An exposed histidine is the signature residue of an HPt domain, a helical module that uses it to relay a phosphoryl group. The target here is an HPt domain-containing protein from Anaerostipes, and its partner is a helical minibinder of 94 residues.

Target sequence: MNLEDFYRGRGEDYPVIIGRFMGNENLLKKFVKNFPDDPTYGRLCEAMEAKDWPQVEMSAHTLKGVAANLSFSKLFQASADLVSVIREQETEKADGLFSEVQKAYKEVVQGISGLD

Starting binder: GEEEIEEAFAFMRMLMGQVYDPDEEDYKTLAYLFRVYREDRRRRREVAERLLRILARLEARVARFAERNPELRRRALARIREVRRLLRWLRERS

Structure prediction before any mutation:
């Protein structure tokens, strides 16, 4: 599966995404393929287990920014929602939103594994 | 080379995503500066100078934001130094 098909299959606007990366598909692919190695998701998981809400906020915010840059829209939205409930001190909602982050993250990683 | 400059732009964009909100001024300015870099060779010295100022602000943000994540801080600051050397080279050749 090539990079354009990967993004189109996810419902993303490939021209916009590739424009962010200077029209350089190899460069975008490098960042996409490296995404599963980014430690932020693991750090978020550890913070959620420890109920370390400041670290949850930081890790979710970082994940949101990476997802925005790489146009992982579902992961972006789930991460943003988690950041919002932590900032609003509605931490009783965090488990459900974290579950959405996990689902979106795993979907992205699975899709990347099929990328050429 | 051109490939190294493109990598530096992508690196700065990705790092900003980790420590800035998407609507912050430096984040928007980066996209504009890459367009100028590609389209007008006569302005590449100006682009390098502006990127160096953005990189300095980004460095300060990384130093503060990543206090709770020293490995991210160390890796980001090391790469920032490499990008700074490249941008200084670009400035002097332009």
């Amino acid at each position: 599966m090539n990079l354009e098909d990967f993004y189109r299959g996810r419902g993303e606007d490939y021209p916009v995404i590739i424009g962010r990366f200077m029209g350089n598909e190899n460069l975008l692919k490098k960042f996409v393929k490296n995404f599963p190695d980014d430690p932020t998701y693991g750090r978020l998981c550890e913070a959620m287990e420890a109920k370390d809400w400041p670290q949850v906020e930081m890790s979710a915010h970082t994940l949101k920014g990476v997802a925005a840059n790489l146009s992982f829209s579902k992961l972006f939205q789930a991460s943003a929602d988690l950041v919002s409930v932590i900032r609003e001190q509605e931490t009783e909602k965090a488990d459900g939103l974290f579950s959405e982050v996990q689902k979106a993250y795993k979907e992205v990683v699975q899709g990347i594994s099929g990328l050429d | 080379g051109e490939e190294e400059i493109e990598e530096a732009f992508a690196f700065m964009r990705m790092l900003m995503g980790q420590v800035y909100d998407p609507d912050e001024e430096d984040y928007k300015t980066l996209a504009y500066l890459f367009r100028v870099y590609r389209e007008d060779r006569r302005r590449r010295r100006e682009v390098a100078e502006r990127l160096l100022r953005i990189l300095a602000r980004l460095e300060a943000r990384v130093a503060r934001f990543a206090e709770r994540n020293p490995e991210l801080r160390r890796r980001a600051l090391a790469r920032i130094r490499e990008v700074r050397r490249l941008l200084r080279w670009l400035r002097e050749r332009s």

At the outset, the target's His61 forms a hydrogen bond with the binder's Asp21. The binder's first helix lies across a hydrophobic patch that includes target Phe21, Leu27, Phe31 and Leu70, while other segments reach target Met22 and Met58. Each round mutates the template, the best binder so far, and is judged against it. All structures and binding effects are computed, and only experiments could confirm them.

## Round 1: positions 10, 13 and 94

With arginine in place of Ala10, methionine in place of Arg13 and alanine in place of Ser94, predicted affinity decreases sharply. The variant has no reliable placement on the target. In the template, Ala10 nestles against target Phe21, Leu27 and Phe31, probably a poor home for a long, charged side chain. Methionine also cannot reproduce Arg13's side-chain hydrogen bonding to target Asn69. Ser94 has no lasting contact to lose.

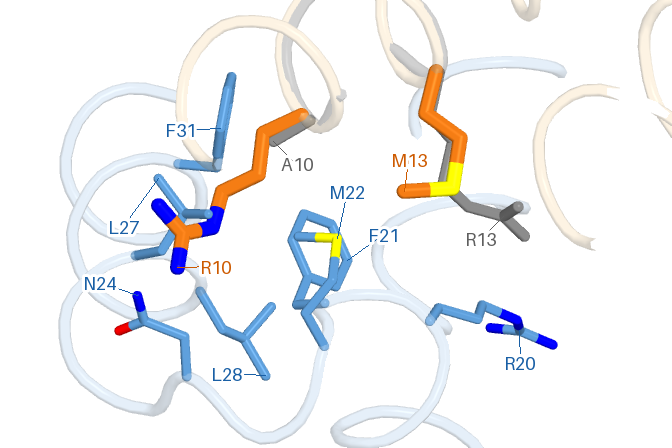
Arginine at 10 and methionine at 13, laid onto the template's pose near target Arg20, Phe21, Leu27 and Phe31, with old side chains gray, new ones orange and target residues blue. Each close-up shows one of several predicted models, with close polar atoms joined by dashes; some don't hold up in repeat predictions, and the text doesn't count them.

## Round 2: positions 6 and 69

Proline in place of Glu6 and arginine in place of the binder's Asn69 bring a large decrease in predicted affinity. The binding mode becomes uncertain. Proline cannot keep Glu6's hydrogen bond to target Asn24 and may disturb the first helix. Arginine puts a positive charge where asparagine bonds to target Arg43, also positive.

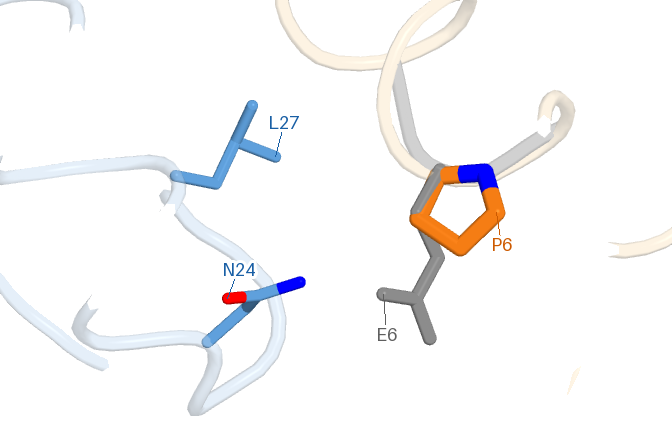
Proline at 6, superimposed on the template's pose beside target Asn24 and Leu27.

## Round 3: positions 17, 68 and 69

Threonine replaces Gly17, tryptophan replaces Arg68 and glutamate replaces the binder's Asn69, and predicted affinity decreases steeply. No dependable complex emerges. Gly17 skims the target helix around Gly65, where a branched side chain may not fit, and tryptophan adds bulk where Arg68 meets target Met58. Glutamate could in principle pair with target Arg43, but that does not rescue the combination.

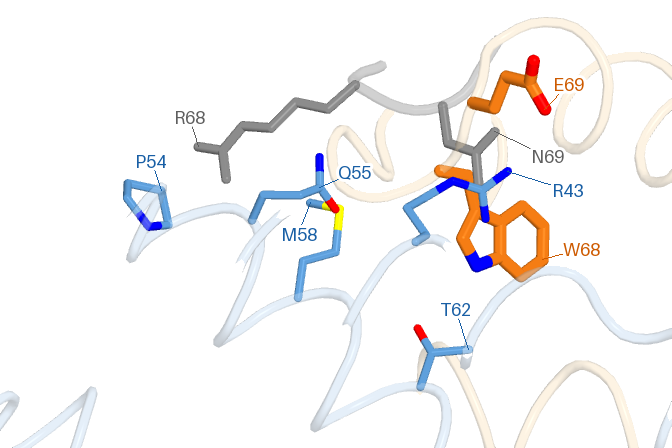
Tryptophan at 68 and glutamate at 69, overlaid on the template's pose near target Arg43, Gln55 and Met58.

## Round 4: positions 13 and 14

Glutamine in place of Arg13, with arginine in place of Met14, decreases predicted affinity greatly. The model cannot settle on a placement. Met14 ordinarily lies among target Phe21, Phe31, Asn69 and Leu70, and burying a charge there is probably costly. Glutamine removes a like-charge encounter with target Arg20, but may be too short to keep Arg13's hydrogen bonds.

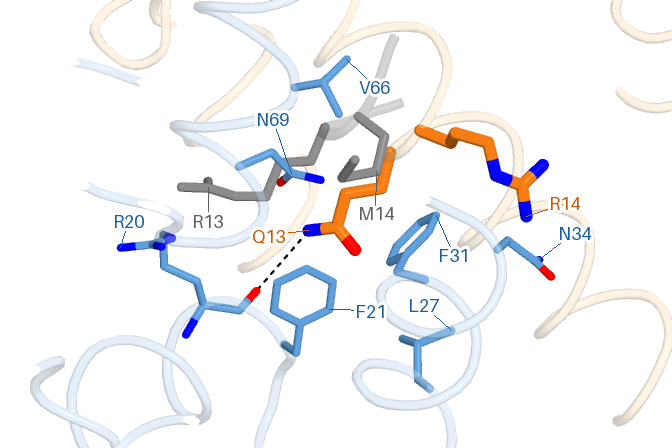
Glutamine at 13 and arginine at 14, with target Arg20, Phe21, Phe31 and Asn69.

## Round 5: positions 14 and 21

With phenylalanine in place of Met14 and glutamine in place of Asp21, the decrease in predicted affinity is large. The geometry of the complex is unresolved. Phenylalanine is hydrophobic, but its rigid ring may not follow a pocket that flexible methionine fits. Glutamine changes both the length and the charge of the group bonded to target His61.

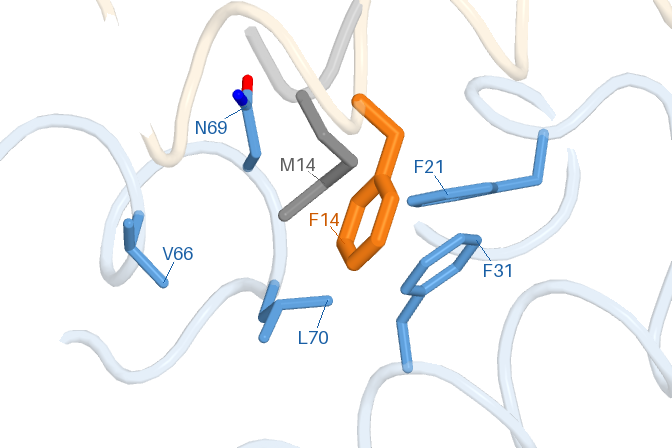
Phenylalanine at 14 among target Phe21, Phe31, Val66 and Leu70.

## Round 6: positions 17 and 34

Alanine in place of both Gly17 and Phe34 decreases predicted affinity. No trustworthy pose is found. One mutation adds a methyl group close to the target helix around Gly65, and the other removes the second helix's aromatic cover for target Met22. This round cannot separate their effects.

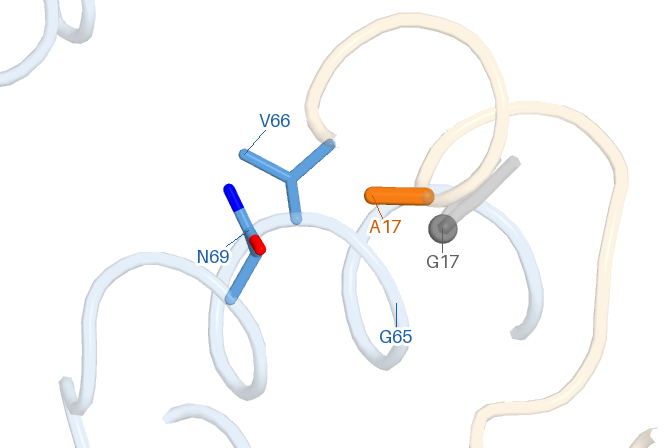
Alanine at 17 facing target Gly65, Val66 and Asn69.

## Round 7: positions 26 and 69

With glutamate in place of Asp26 and serine in place of the binder's Asn69, predicted affinity increases. Both mutations enter the template. Residue 26 has no persistent target contact in either form. Serine gives up the hydrogen bond to target Arg43 and only brushes target Gln55 and Met58.

Elsewhere, the binder's Asp21 gains a salt bridge to target Arg87, while Met14 loses contact with target Phe21 and Tyr27 loses its hydrogen bond to target Asn69. The smaller loop residue may let the binder settle differently.

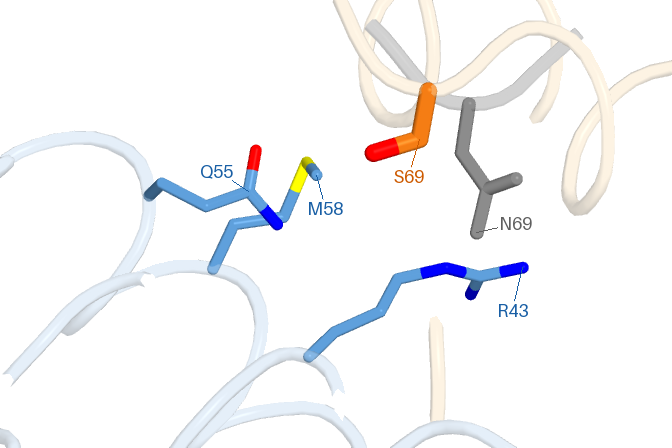
Serine at 69 near target Arg43, Gln55 and Met58.

## Round 8: positions 6, 9 and 71

Arginine in place of Glu6, lysine in place of Phe9 and tyrosine in place of Glu71 decrease predicted affinity markedly. The binder has no well-defined position. In the template, Glu6 and Phe9 both rest against target Met22, and positive charges probably suit that sulfur-containing, nonpolar side chain poorly. Tyrosine also removes a negative charge near target Arg43.

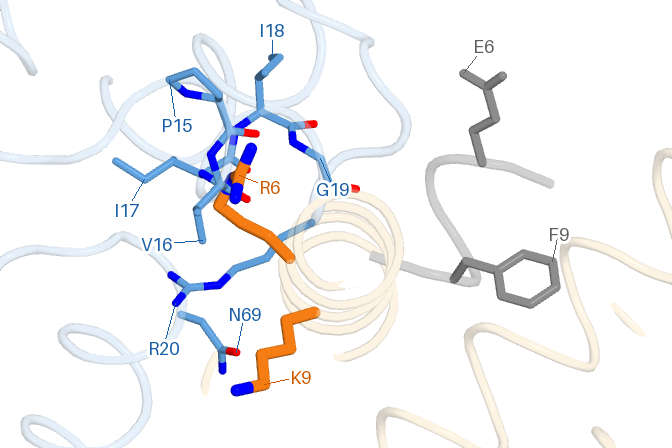
Arginine at 6 and lysine at 9, laid onto the template's pose with target Pro15 through Arg20 and Asn69.

## Round 9: positions 14 and 69

Threonine takes the place of Met14 and tyrosine that of Ser69, and predicted affinity decreases severely. The pose is again uncertain. Threonine is probably too short and polar for the space beside target Phe31, Val66 and Leu70, while tyrosine may crowd the loop near target Gln55 and Met58.

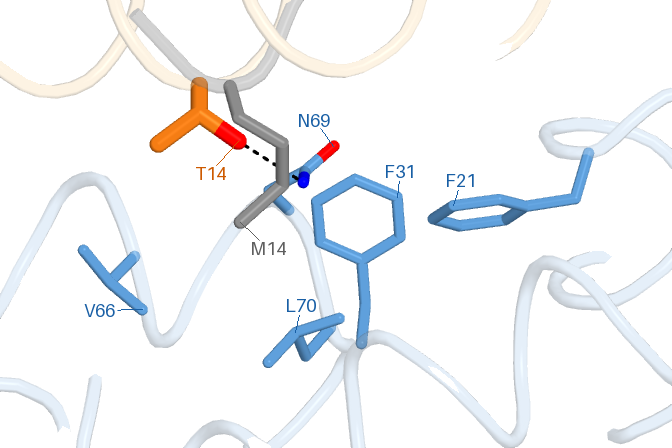
Threonine at 14 with target Phe21, Phe31, Val66 and Leu70.

## Round 10: positions 10, 34 and 75

Valine in place of Ala10, methionine in place of Phe34 and glutamate in place of Arg75 leave predicted affinity essentially unchanged. The template stays as it is. Valine keeps alanine's contacts with target Phe21, Leu27 and Phe31, and methionine still covers target Met22, suggesting that both positions tolerate a conservative hydrophobic exchange. Glutamate loses only a glancing contact with target Pro39. The binder's Arg38 gains a hydrogen bond to the Met22 backbone, while Phe9 leaves that residue.

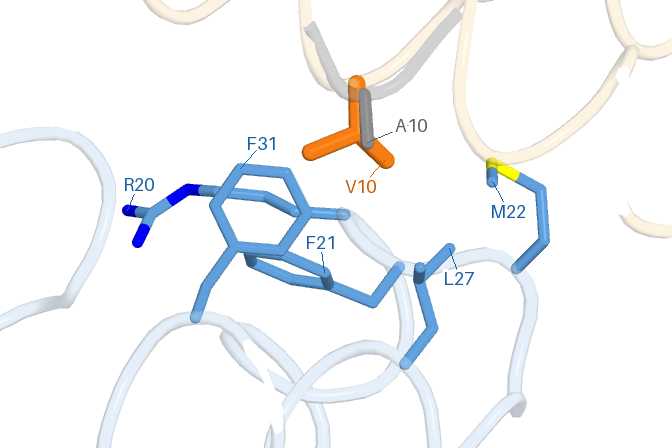
Valine at 10 against target Phe21, Leu27 and Phe31.

## Round 11: positions 14 and 69

With glycine in place of Met14 and aspartate in place of Ser69, predicted affinity decreases by a wide margin. Glycine abandons target Phe31, Val66 and Leu70, and the binder's Ala10 loses target Leu27. Aspartate gains a salt bridge to target Arg43 and contact with target Met58. A new ion pair at the edge apparently cannot pay for an emptied hydrophobic pocket.

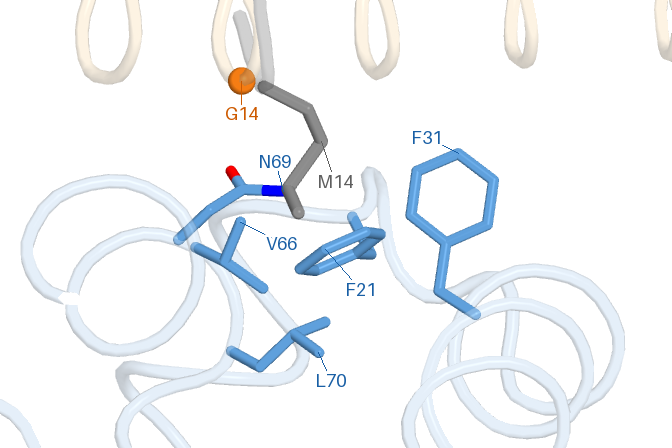
Glycine at 14 opposite target Phe31, Val66, Asn69 and Leu70.

## Round 12: positions 6 and 72

Alanine in place of Glu6 and tyrosine in place of Leu72 bring a large increase in predicted affinity. Both are carried forward. Alanine keeps the contact with target Met22, so the lost hydrogen bond to target Asn24 appears dispensable. Whereas leucine only grazes target Arg43, tyrosine lies against target Met58. The binder's Ser69 also closes on Met58, and Phe65 reaches target His61. Aromatic rings pair well with methionine, which may explain part of the gain, although Ala6 could also contribute.

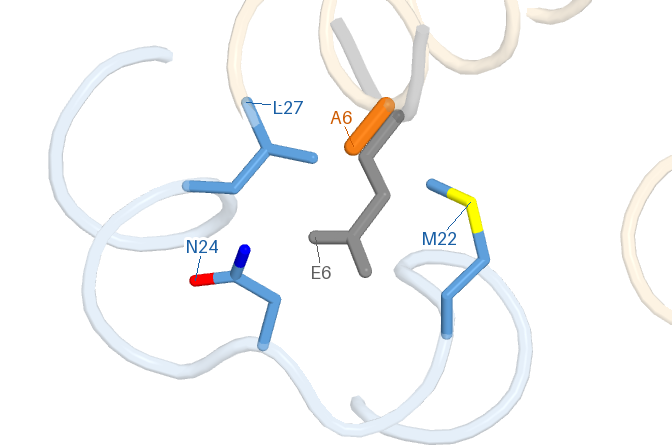
Alanine at 6 beside target Met22, Asn24 and Leu27.

## Round 13: positions 27 and 34

Leucine in place of Tyr27, together with glutamate in place of Phe34, decreases predicted affinity strongly. Leucine loses tyrosine's faint contact with target Asn69, and the binder's Arg13 no longer rests against that residue. Glutamate still reaches target Met22, but a carboxylate is probably a poor substitute for a hydrophobic cover.

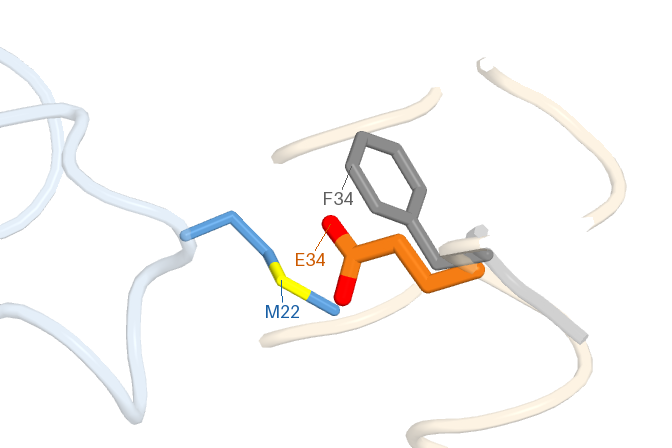
Glutamate at 34 next to target Met22.

## Round 14: positions 6 and 34

When valine replaces Ala6 and serine replaces Phe34, predicted affinity decreases. Both new residues still touch target Met22, joined by the binder's Arg38, but serine offers little nonpolar surface. The binder also loses Glu7's salt bridge to target Lys30 and Arg75's contact with target Pro39, suggesting a shift that reaches beyond the mutated sites.

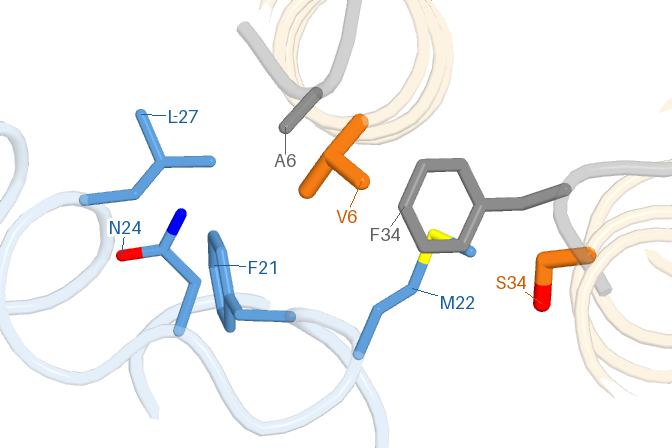
Valine at 6 and serine at 34 with target Phe21, Met22, Asn24 and Leu27.

## Round 15: positions 66 and 69

With leucine in place of Ala66 and arginine in place of Ser69, predicted affinity decreases sharply. No credible complex results. Ala66 sits at the fringe of target Met58, while Ser69 now touches it and hydrogen-bonds to target Gln55. Enlarging both residues probably overfills this corner.

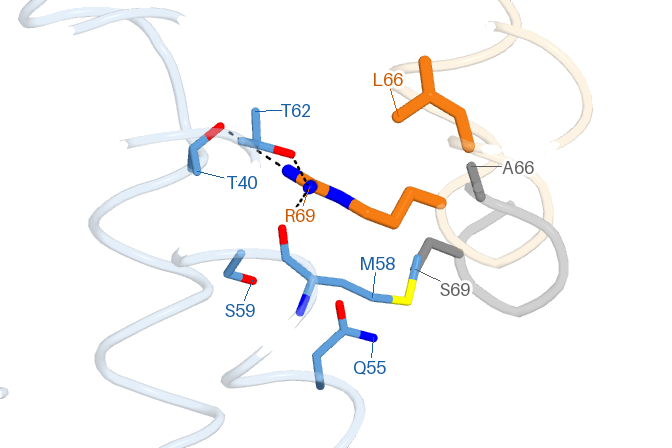
Leucine at 66 and arginine at 69 near target Gln55, Met58 and Thr62.

## Round 16: positions 5, 11 and 17

Valine in place of Ile5, tryptophan in place of Phe11 and alanine in place of Gly17 increase predicted affinity. All three join the template. Residue 5 stays clear of the target. Tryptophan turns a marginal contact with target Phe31 into a firm one, and alanine's methyl group settles on target Gly65, whose lack of a side chain leaves room. These gains seem to outweigh lost packing between Ala10 and target Leu27, and between Arg13 and target Asn69. Alanine's acceptance here points to the removal of Phe34 as the likelier liability in round 6.

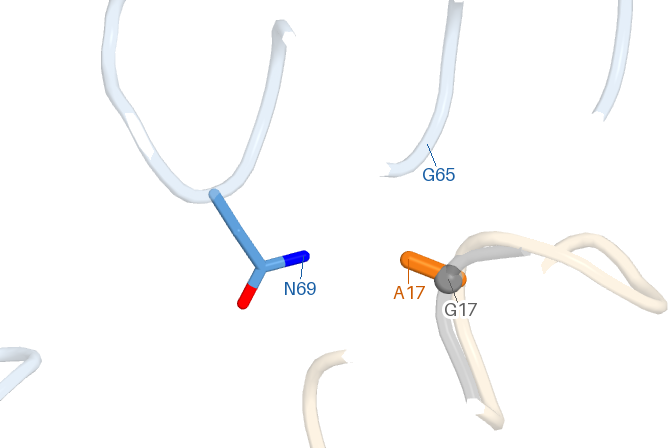
Alanine at 17 with target Gly65 and Asn69.

## Round 17: positions 65, 66 and 69

Leucine in place of Phe65, tryptophan in place of Ala66 and asparagine in place of Ser69 produce a large decrease in predicted affinity. Tryptophan reaches target Met58 and Thr62, but leucine scarcely meets Met58 and the binder's Tyr72 loses it. Asparagine bonds to target Arg43 instead of Gln55, and the binder's Phe34 leaves target Met22. The new ring seems to disrupt more than it supplies, though all three mutations may contribute.

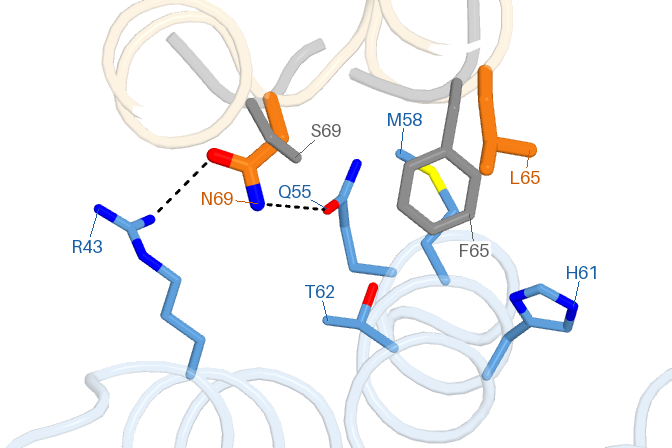
Leucine at 65 and asparagine at 69 with target Arg43, Gln55, Met58 and His61.

## Round 18: positions 7 and 72

With valine in place of Glu7 and leucine in place of Tyr72, predicted affinity decreases greatly. Valine keeps the contact with target Leu27 but cannot form the salt bridge to target Lys30. Leucine gives up target Met58, and the hydrogen bonds from Arg13 to target Asn69 and from Ser69 to target Gln55 disappear. The result agrees with a useful role for Tyr72, without separating it from that of Glu7.

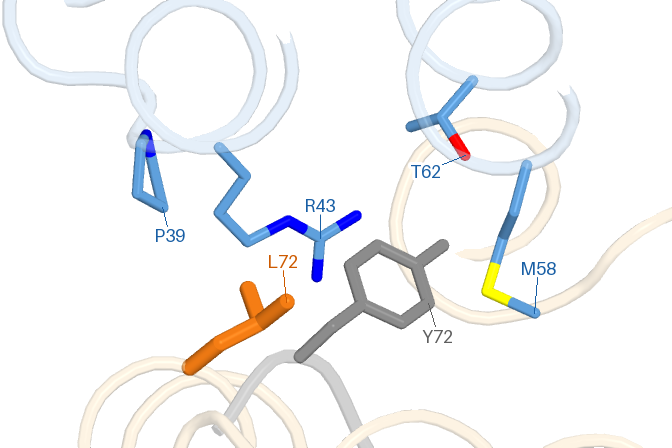
Leucine at 72 near target Pro39, Arg43, Met58 and Thr62.

## What the target favors

The best design overall comes from round 16. It carries Val5, Ala6, Trp11, Ala17, Glu26, Ser69 and Tyr72, and its predicted affinity is far above that of the starting binder, with a confidently modelled interface.

Final binder: GEEEVAEAFAWMRMLMAQVYDPDEEEYKTLAYLFRVYREDRRRRREVAERLLRILARLEARVARFAERSPEYRRRALARIREVRRLLRWLRERS

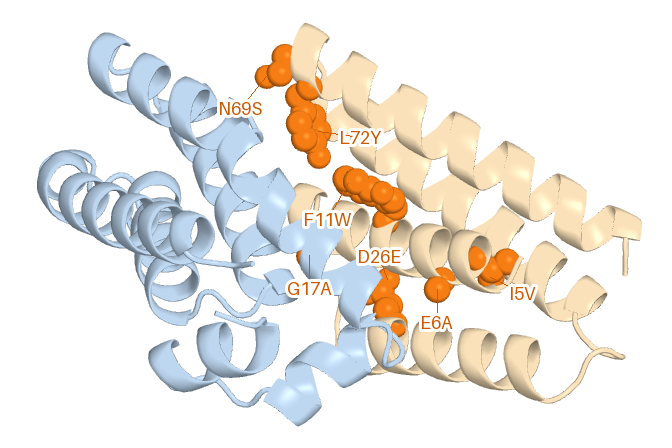
The whole final complex, with the target pale blue, the binder pale orange and the side chains that differ from the start as orange spheres.

Because the mutations come in groups, individual preferences remain inferences. The predictions favor a closely fitted first helix: a small hydrophobic residue at 10 against target Phe21 and Phe31, tryptophan at 11 against Phe31, and alanine at 17 over target Gly65. Methionine at 14 fills the space beside target Phe31, Val66 and Leu70, and every variant that replaces it has lower predicted affinity.

The target's Met22 and Met58 are best served by hydrophobic cover. Met22 takes the binder's Phe9 and phenylalanine or methionine at 34, with alanine nearby at 6. Met58 takes the rings of Phe65 and Tyr72, with small residues at 66 and 69, where serine also bonds to target Gln55.

Around these patches, the favored design keeps Glu7 paired with target Lys30, Arg13 bonded to target Asn69, Gln18 against target Thr62 and Val66, and Asp21 engaging target His61, Lys64 and Arg87. The predictions argue against charges at 9, 10, 14 or 34, added bulk at 66 and 69, and trading hydrophobic fit for a peripheral salt bridge.